Client: The target is a D-serine dehydratase-like domain-containing protein from Leifsonia.

Target sequence: MTLTRIIPTLRCSIPEPLDATRWPAHTHPTTTDVVIAGVSLVRLADWCTTPCVHTDDDAAAVVTAVTNVTRHPGGGLDVELDADLRTIAAETSQARLIGRASPAPLCAVHAGPRLMDLPADLHPGDLVALPAHGPVTLGQVDPHRHASSGAATAEPAGHCGR

Starting minibinder: SEEAARNAQDLMIFLLEKRGVIQSVNRPERFSREEMRRRLDAVSEGELRRYFTEEEIRELRRLMRQ

Backbone model:
Amino acid sequence: MTLTRIIPTLRCSIPEPLDATRWPAHTHPTTTDVVIAGVSLVRLADWCTTPCVHTDDDAAAVVTAVTNVTRHPGGGLDVELDADLRTIAAETSQARLIGRASPAPLCAVHAGPRLMDLPADLHPGDLVALPAHGPVTLGQVDPHRHASSGAATAEPAGHCGR
Amino acid sequence: SEEAARNAQDLMIFLLEKRGVIQSVNRPERFSREEMRRRLDAVSEGELRRYFTEEEIRELRRLMRQ
């Protein structure tokens, strides 16, 4: 084991760029986080648990936790996420690990039919943030809310709709 | 100042949740109006202006009075 793998200080000093046009307004990366208009997504996940959504008129950010990881013999990973991405226009090319810096190389990561490039050292409990064409509601990403039938008429009162 | 930044972050999450911008399945008890009032009172006026516009400060104060 090398000190670089234990202490990835140089990688932590320079955040990987993101395509700000795919994220909600005023989004920027740090080395371990994504910040939207002053709100840390790591902090948001800590407060609200996952899955959670920061939504704008044109774009949204979804924060999800890895709940299971299965490794392929030839490389790559299959993961399970606590967010359901099937009904949203997720930009999986923009998915990124948050909450920690990883010294591992990126690899192909499958969440069902979705393909992402994420560090090969993913484990359950890791947080992933990704943008989607918005707006996105919590009901669209919460797997426990998809079985809801007869969804209440969404009122302009700002309640989370399905 | 690090504590002030943390409190400001928490107040922003509260404000955005009340506006419907942030949505989550669970709402921890520390998002209560009483808890957020304590956080707001703990941040000086000068520190609040570093993080919030005057309109946002007025809205936070209004929400805390309810």

Consultant: All structures and binding outcomes discussed here are computed predictions, not measurements.

Client: What does M12R do?

Consultant: It ranks higher and becomes the parent sequence. The starting binder has no reliable placement on the target, whereas this candidate docks with Arg12, in its first helix, against target Val39. Arginine's long stem may cover the valine while its charged tip stays hydrated.

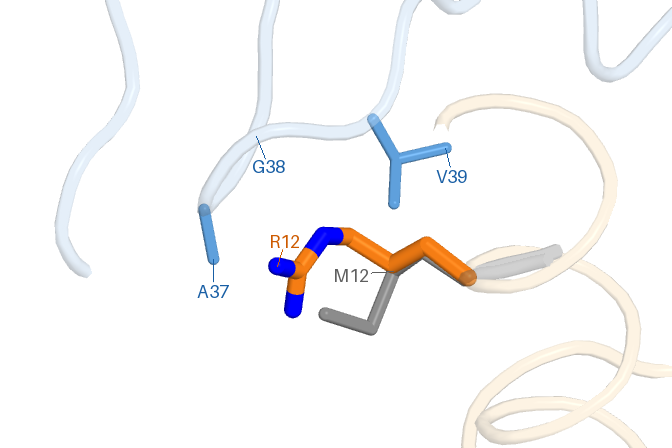
M12R near target Ala37, Gly38 and Val39, with the old side chain gray, the new one orange and target residues blue. These views use one predicted model apiece and draw its polar contacts as dashes; the description keeps to bonds found in a majority of the models.

Client: And F31V?

Consultant: The calculation disfavors it. Binder loop residue Phe31 rests on target Trp47, and with valine the docking becomes uncertain. A small branched side chain probably cannot replace that aromatic contact.

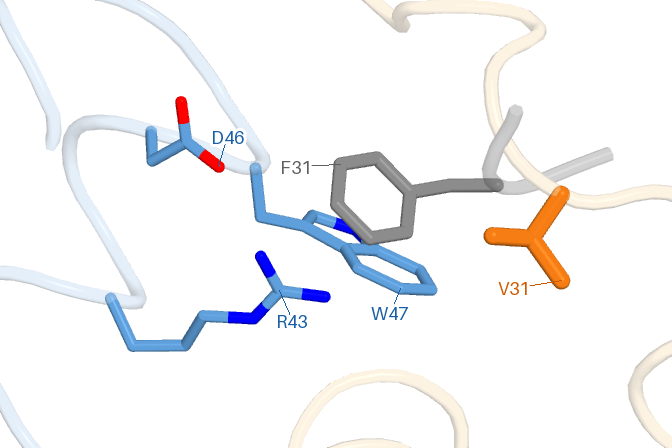
F31V beside target Arg43, Asp46 and Trp47.

Client: How about F14D+E17F?

Consultant: It comes out behind, with no dependable binding mode. Neither first-helix position holds a target contact in the parent sequence, so the contacts leave this unexplained.

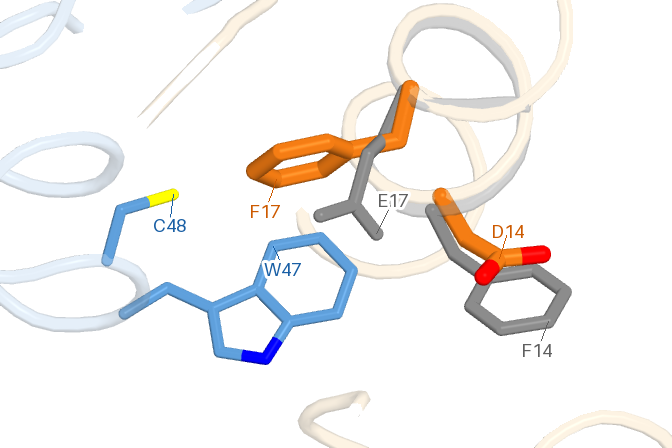
F14D+E17F with target Trp47 and Cys48.

Client: What happens with Q9A?

Consultant: The ranking is essentially unchanged, and Gln9 stays. Alanine gives up this helix position's hydrogen bond to the target's Ser40 backbone but still meets target Arg43, suggesting that bond adds little here.

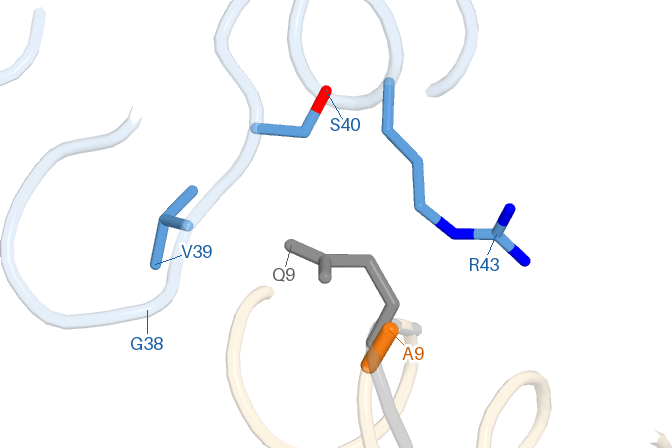
Q9A near target Ser40 and Arg43.

Client: And R6M+I22E+P28N?

Consultant: A large predicted loss, with no reliable docking. In the parent sequence, helix residue Arg6 grazes target Arg43, loop residue Ile22 lies against target Leu44 and His54, and Pro28 meets target Trp47. Putting a charge in Ile22's largely nonpolar niche is a plausible cause, though the replacements are not separated.

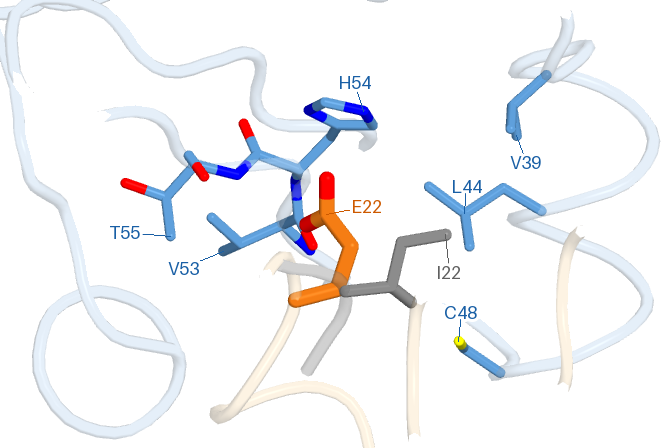
I22E laid onto the parent sequence's pose, near target Val39, Leu44 and His54.

Client: How does R30W fare?

Consultant: It comes out ahead and is carried forward. Loop residue Arg30 only brushes target Asp46, while tryptophan lays its broad ring against target Trp47. Binder Phe31 and Met36 lose their contacts with Trp47, and Arg12 gains a hydrogen bond to the target's Ala37 backbone, so the benefit may not be purely local.

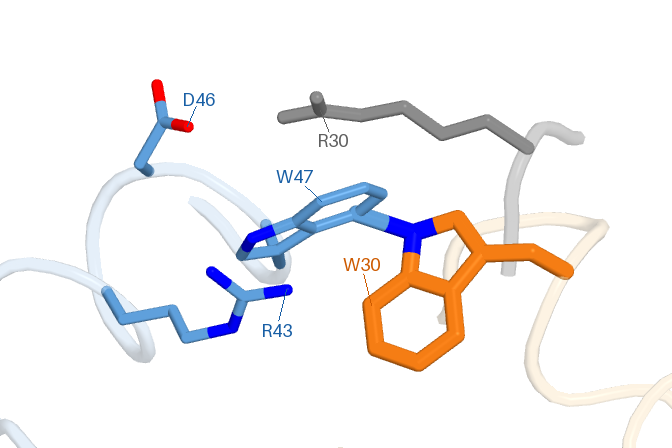
R30W beside target Asp46 and Trp47.

Client: What about N26L?

Consultant: It ranks far lower. Loop residue Asn26 has only glancing contact with target Cys48 and Thr49, yet leucine leaves the binder without a settled position. Asparagine's small polar side chain may support a loop shape that leucine cannot.

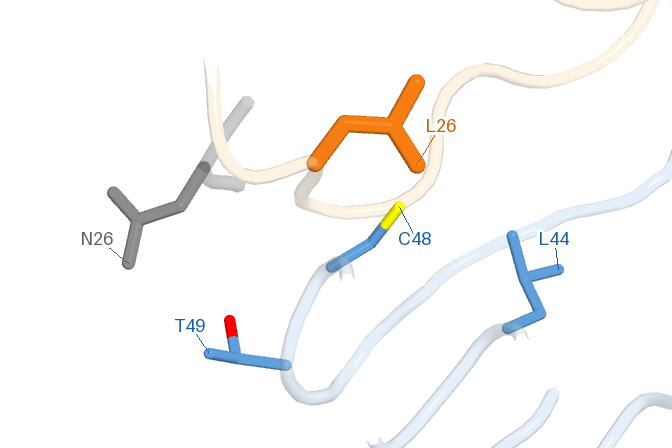
N26L laid onto the parent sequence's pose, near target Cys48 and Thr49.

Client: And D10E?

Consultant: This is a predicted gain, and it is kept. Helix residue Asp10 forms a salt bridge with target Arg43, whereas the longer Glu10 leans on target Trp47. Binder Gln9 also reaches Trp47 and bonds to the target's Gly38 backbone, while Asn26 gains a backbone hydrogen bond with target Cys48. The extra methylene may help helix and loop seat together.

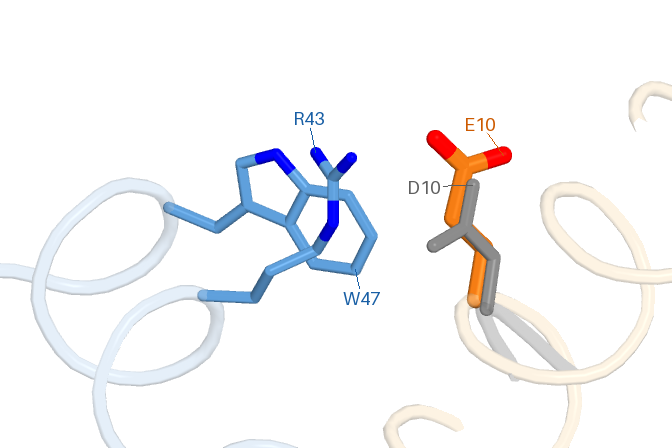
D10E with target Arg43 and Trp47.

Client: What does Q23K do?

Consultant: It is strongly disfavored, and the docking becomes uncertain. Loop residue Gln23 pairs backbone to backbone with target Val53, contacts Thr137 and hydrogen-bonds to the Leu138 backbone. Lysine's charged tip is probably a poor substitute for the neutral amide.

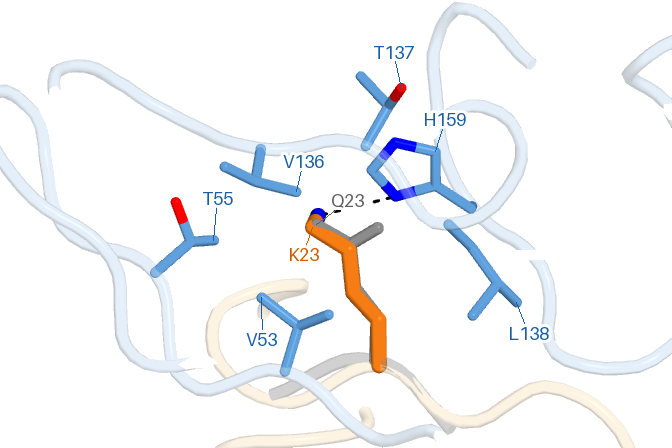
Q23K near target Val53, Thr137 and Leu138.

Client: And E10F+I13F+P28M?

Consultant: That candidate ranks lower, and the binder shifts. Phe10 still meets target Trp47, Phe13 keeps target Leu44 and Trp47 but trades Val39 for Arg43, and Met28 loses proline's hold on target Trp47 and Cys48. Binder Gln9 and Arg12 also lose contacts with target Gly38. Added bulk may displace the helix, but no single replacement can be blamed.

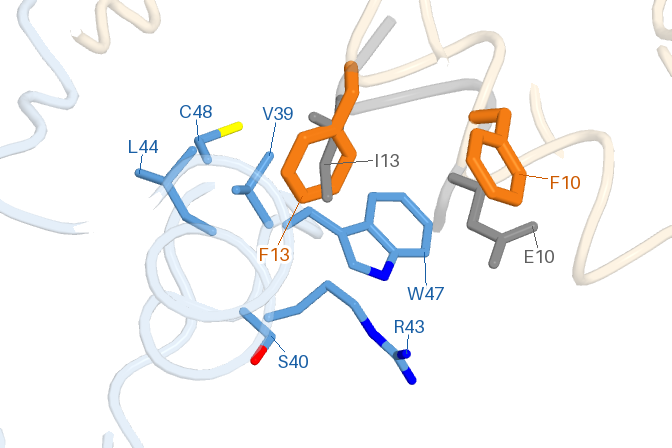
E10F+I13F near target Val39, Arg43, Leu44 and Trp47.

Client: How about A8V+E17M?

Consultant: The calculation favors it, so both first-helix replacements join the parent sequence. Position 8 has no lasting target contact either way, while Met17, unlike glutamate, skims target Leu44 and Cys48. A nonpolar residue may suit that edge, though such light contact explains little.

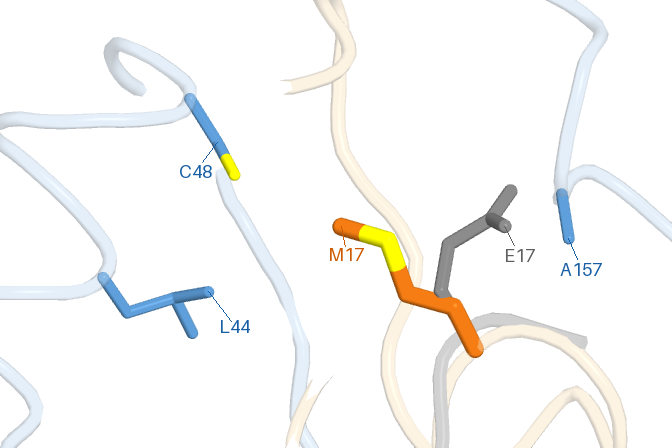
E17M beside target Leu44 and Cys48.

Client: And R27T?

Consultant: It ranks about level and is not adopted. The loop's faint contact with target Trp47 disappears, as does binder Arg12's bond to target Ala37, so neither seems essential.

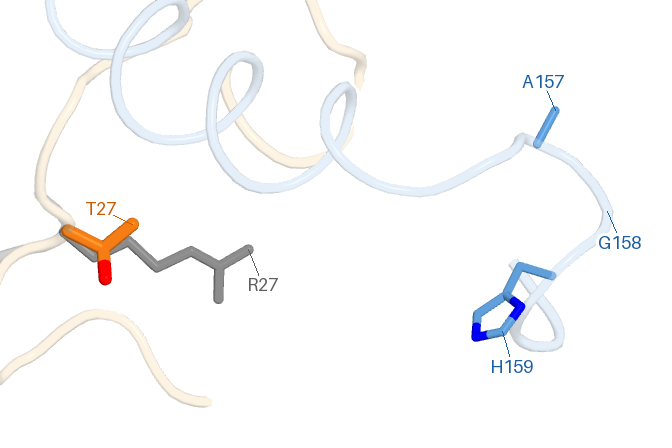
R27T with target Ala157, Gly158 and His159.

Client: What happens with G20R+I22S?

Consultant: It falls far behind in the prediction, with no trustworthy placement. In the parent sequence's loop, Gly20 grazes target Thr55 and Ile22 covers target Val39 and Leu44. Serine would remove that hydrophobic cover, and arginine may crowd the loop; either could be responsible.

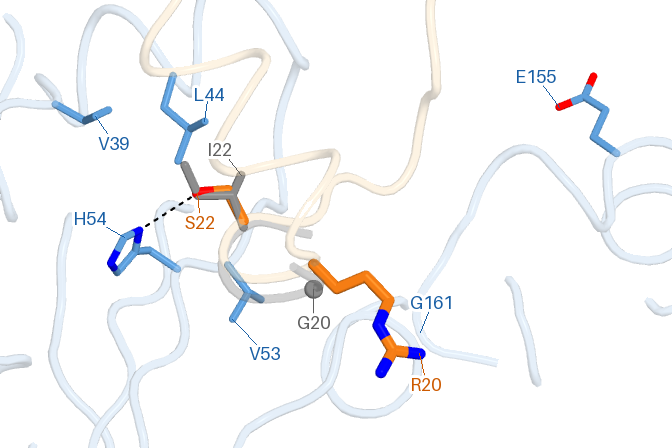
G20R+I22S near target Val39, Leu44 and His54.

Client: And V25P+W30R?

Consultant: It ranks higher and becomes the parent sequence, restoring Arg30. Where Val25 makes only loose contacts, Pro25 nestles against target Thr49, Thr50 and Leu138. Arg30 keeps contact with target Trp47, and binder Phe31 settles on Trp47 and Cys48 as Pro28 leaves that tryptophan. Proline may stiffen the loop usefully, but its contribution is not isolated.

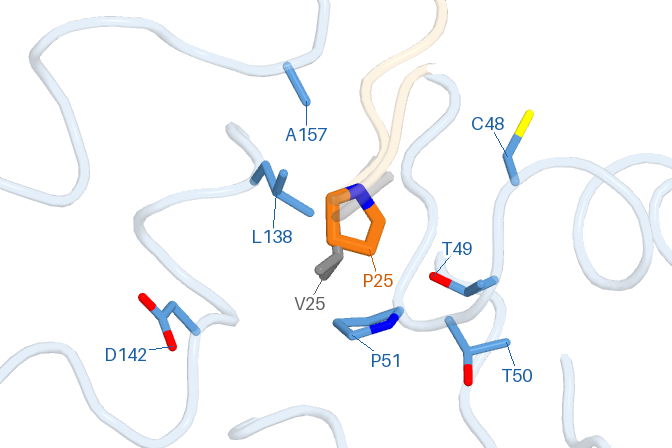
V25P beside target Thr49, Thr50 and Leu138.

Client: How does E10S+Q23R fare?

Consultant: The predicted loss is large. Ser10 still touches target Trp47. Arg23 keeps the backbone pairing with target Val53 but lies against Thr55, abandoning Thr137 and the Leu138 bond, and binder Pro25 loses target Thr49 and Thr50. Together with Q23K, this suggests glutamine's side chain matters, although Ser10 may contribute.

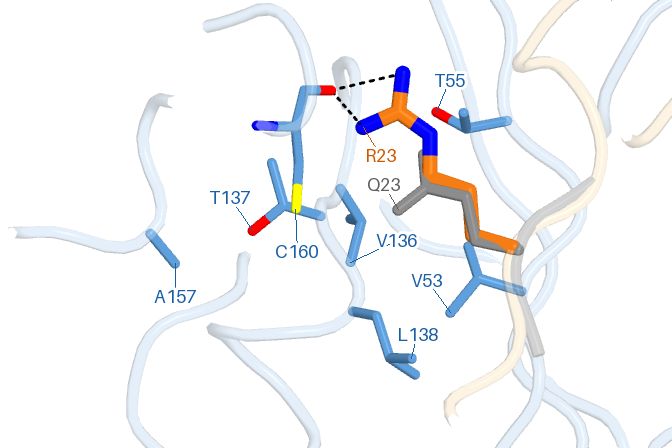
Q23R near target Val53, Thr55, Thr137 and Leu138.

Client: What about N7F+K18A+M64A?

Consultant: It comes out ahead, and all three are kept. Positions 7 and 18 in the first helix and 64 in the fourth make no persistent target contact before or after. Binder Asn26's backbone bond with target Cys48, absent in the parent sequence, reappears, so the effect may be indirect.

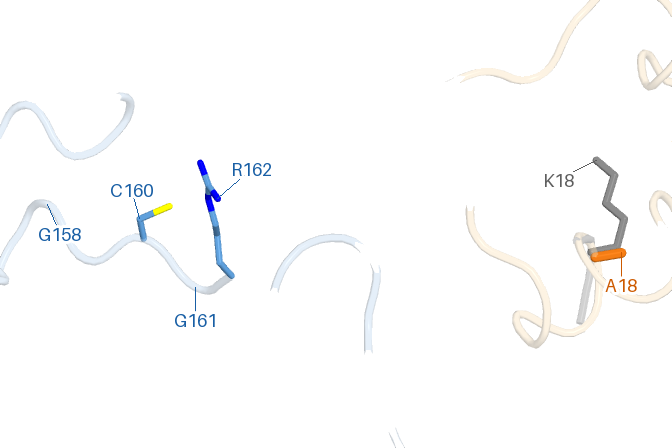
K18A with target Gly158, Cys160, Gly161 and Arg162.

Client: And N26Y?

Consultant: The calculation heavily disfavors it. Tyrosine loses Asn26's hydrogen bonds with target Cys48 and Thr49 and finds no stable alternative. Binder Arg6 and Gln9 also come off target Trp47, and Pro25 off target Thr50. As with leucine, a larger residue seems incompatible with this loop's fit.

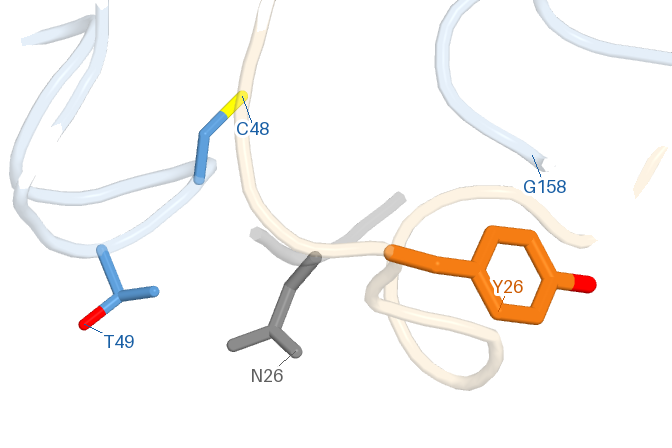
N26Y beside target Cys48 and Thr49.

Client: What does I22F do?

Consultant: It ranks lower. Phe22 keeps target Leu44 but exchanges Val39 for Cys48 and Cys52. Binder Gln23 gains a bond to the target's Val136 backbone, while Asn26 loses its backbone bond with target Cys48. Shape appears to matter here as well as hydrophobicity.

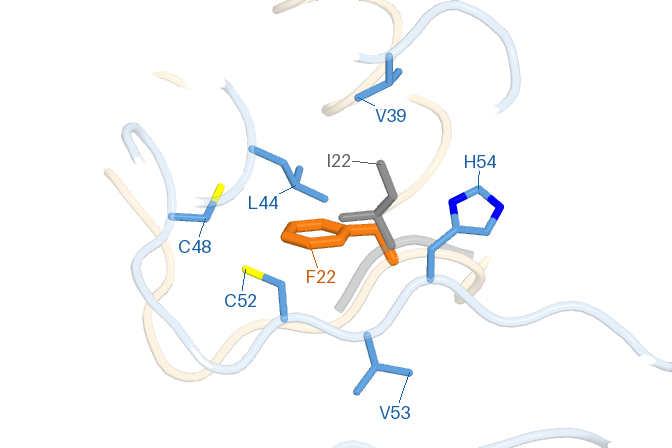
I22F among target Val39, Leu44, Cys48 and Cys52.

Client: Which candidate is best overall?

Consultant: The one carrying N7F+A8V+D10E+M12R+E17M+K18A+V25P+M64A. It ranks far higher than the start and has a confidently predicted interface.

Final sequence: SEEAARFVQELRIFLLMARGVIQSPNRPERFSREEMRRRLDAVSEGELRRYFTEEEIRELRRLARQ

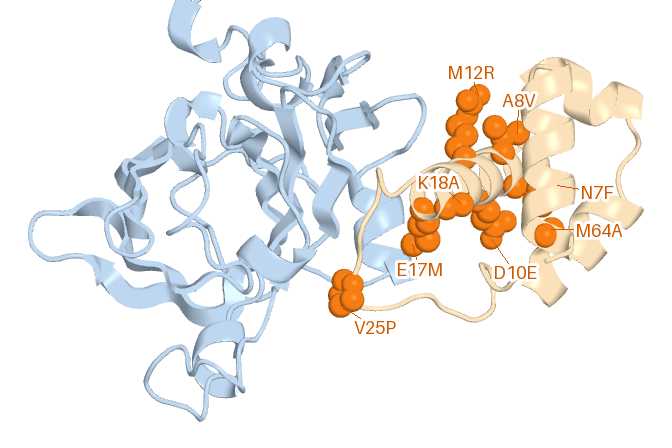
The final complex, with the target pale blue, the binder pale orange and side chains that differ from the start as orange spheres.

Client: What does this target want from a binder?

Consultant: The predictions favor a helix and a loop that together cover target Val39, Leu44 and Trp47. Branched hydrophobic side chains, the binder's Ile13 and Ile22, sit on the valine and leucine. Aromatic Phe31 and the long side chains of Arg6, Gln9, Glu10 and Arg30 surround the tryptophan. At the edge, binder Arg12 lies against target Gly38 and Val39, and Glu2 forms a salt bridge with target Arg43.

They also favor a precisely shaped loop, with binder Val21, Gln23 and Asn26 bonding backbone to backbone with target Thr55, Val53 and Cys48, respectively. Neutral amides suit positions 23 and 26, and proline fits at 25. The predictions argue against positive charge at 23, bulkier residues at 26, an aromatic ring at 22 and shrinking Phe31 to valine. Polar residues at 22 also look unfavorable, though that evidence comes only from combined replacements.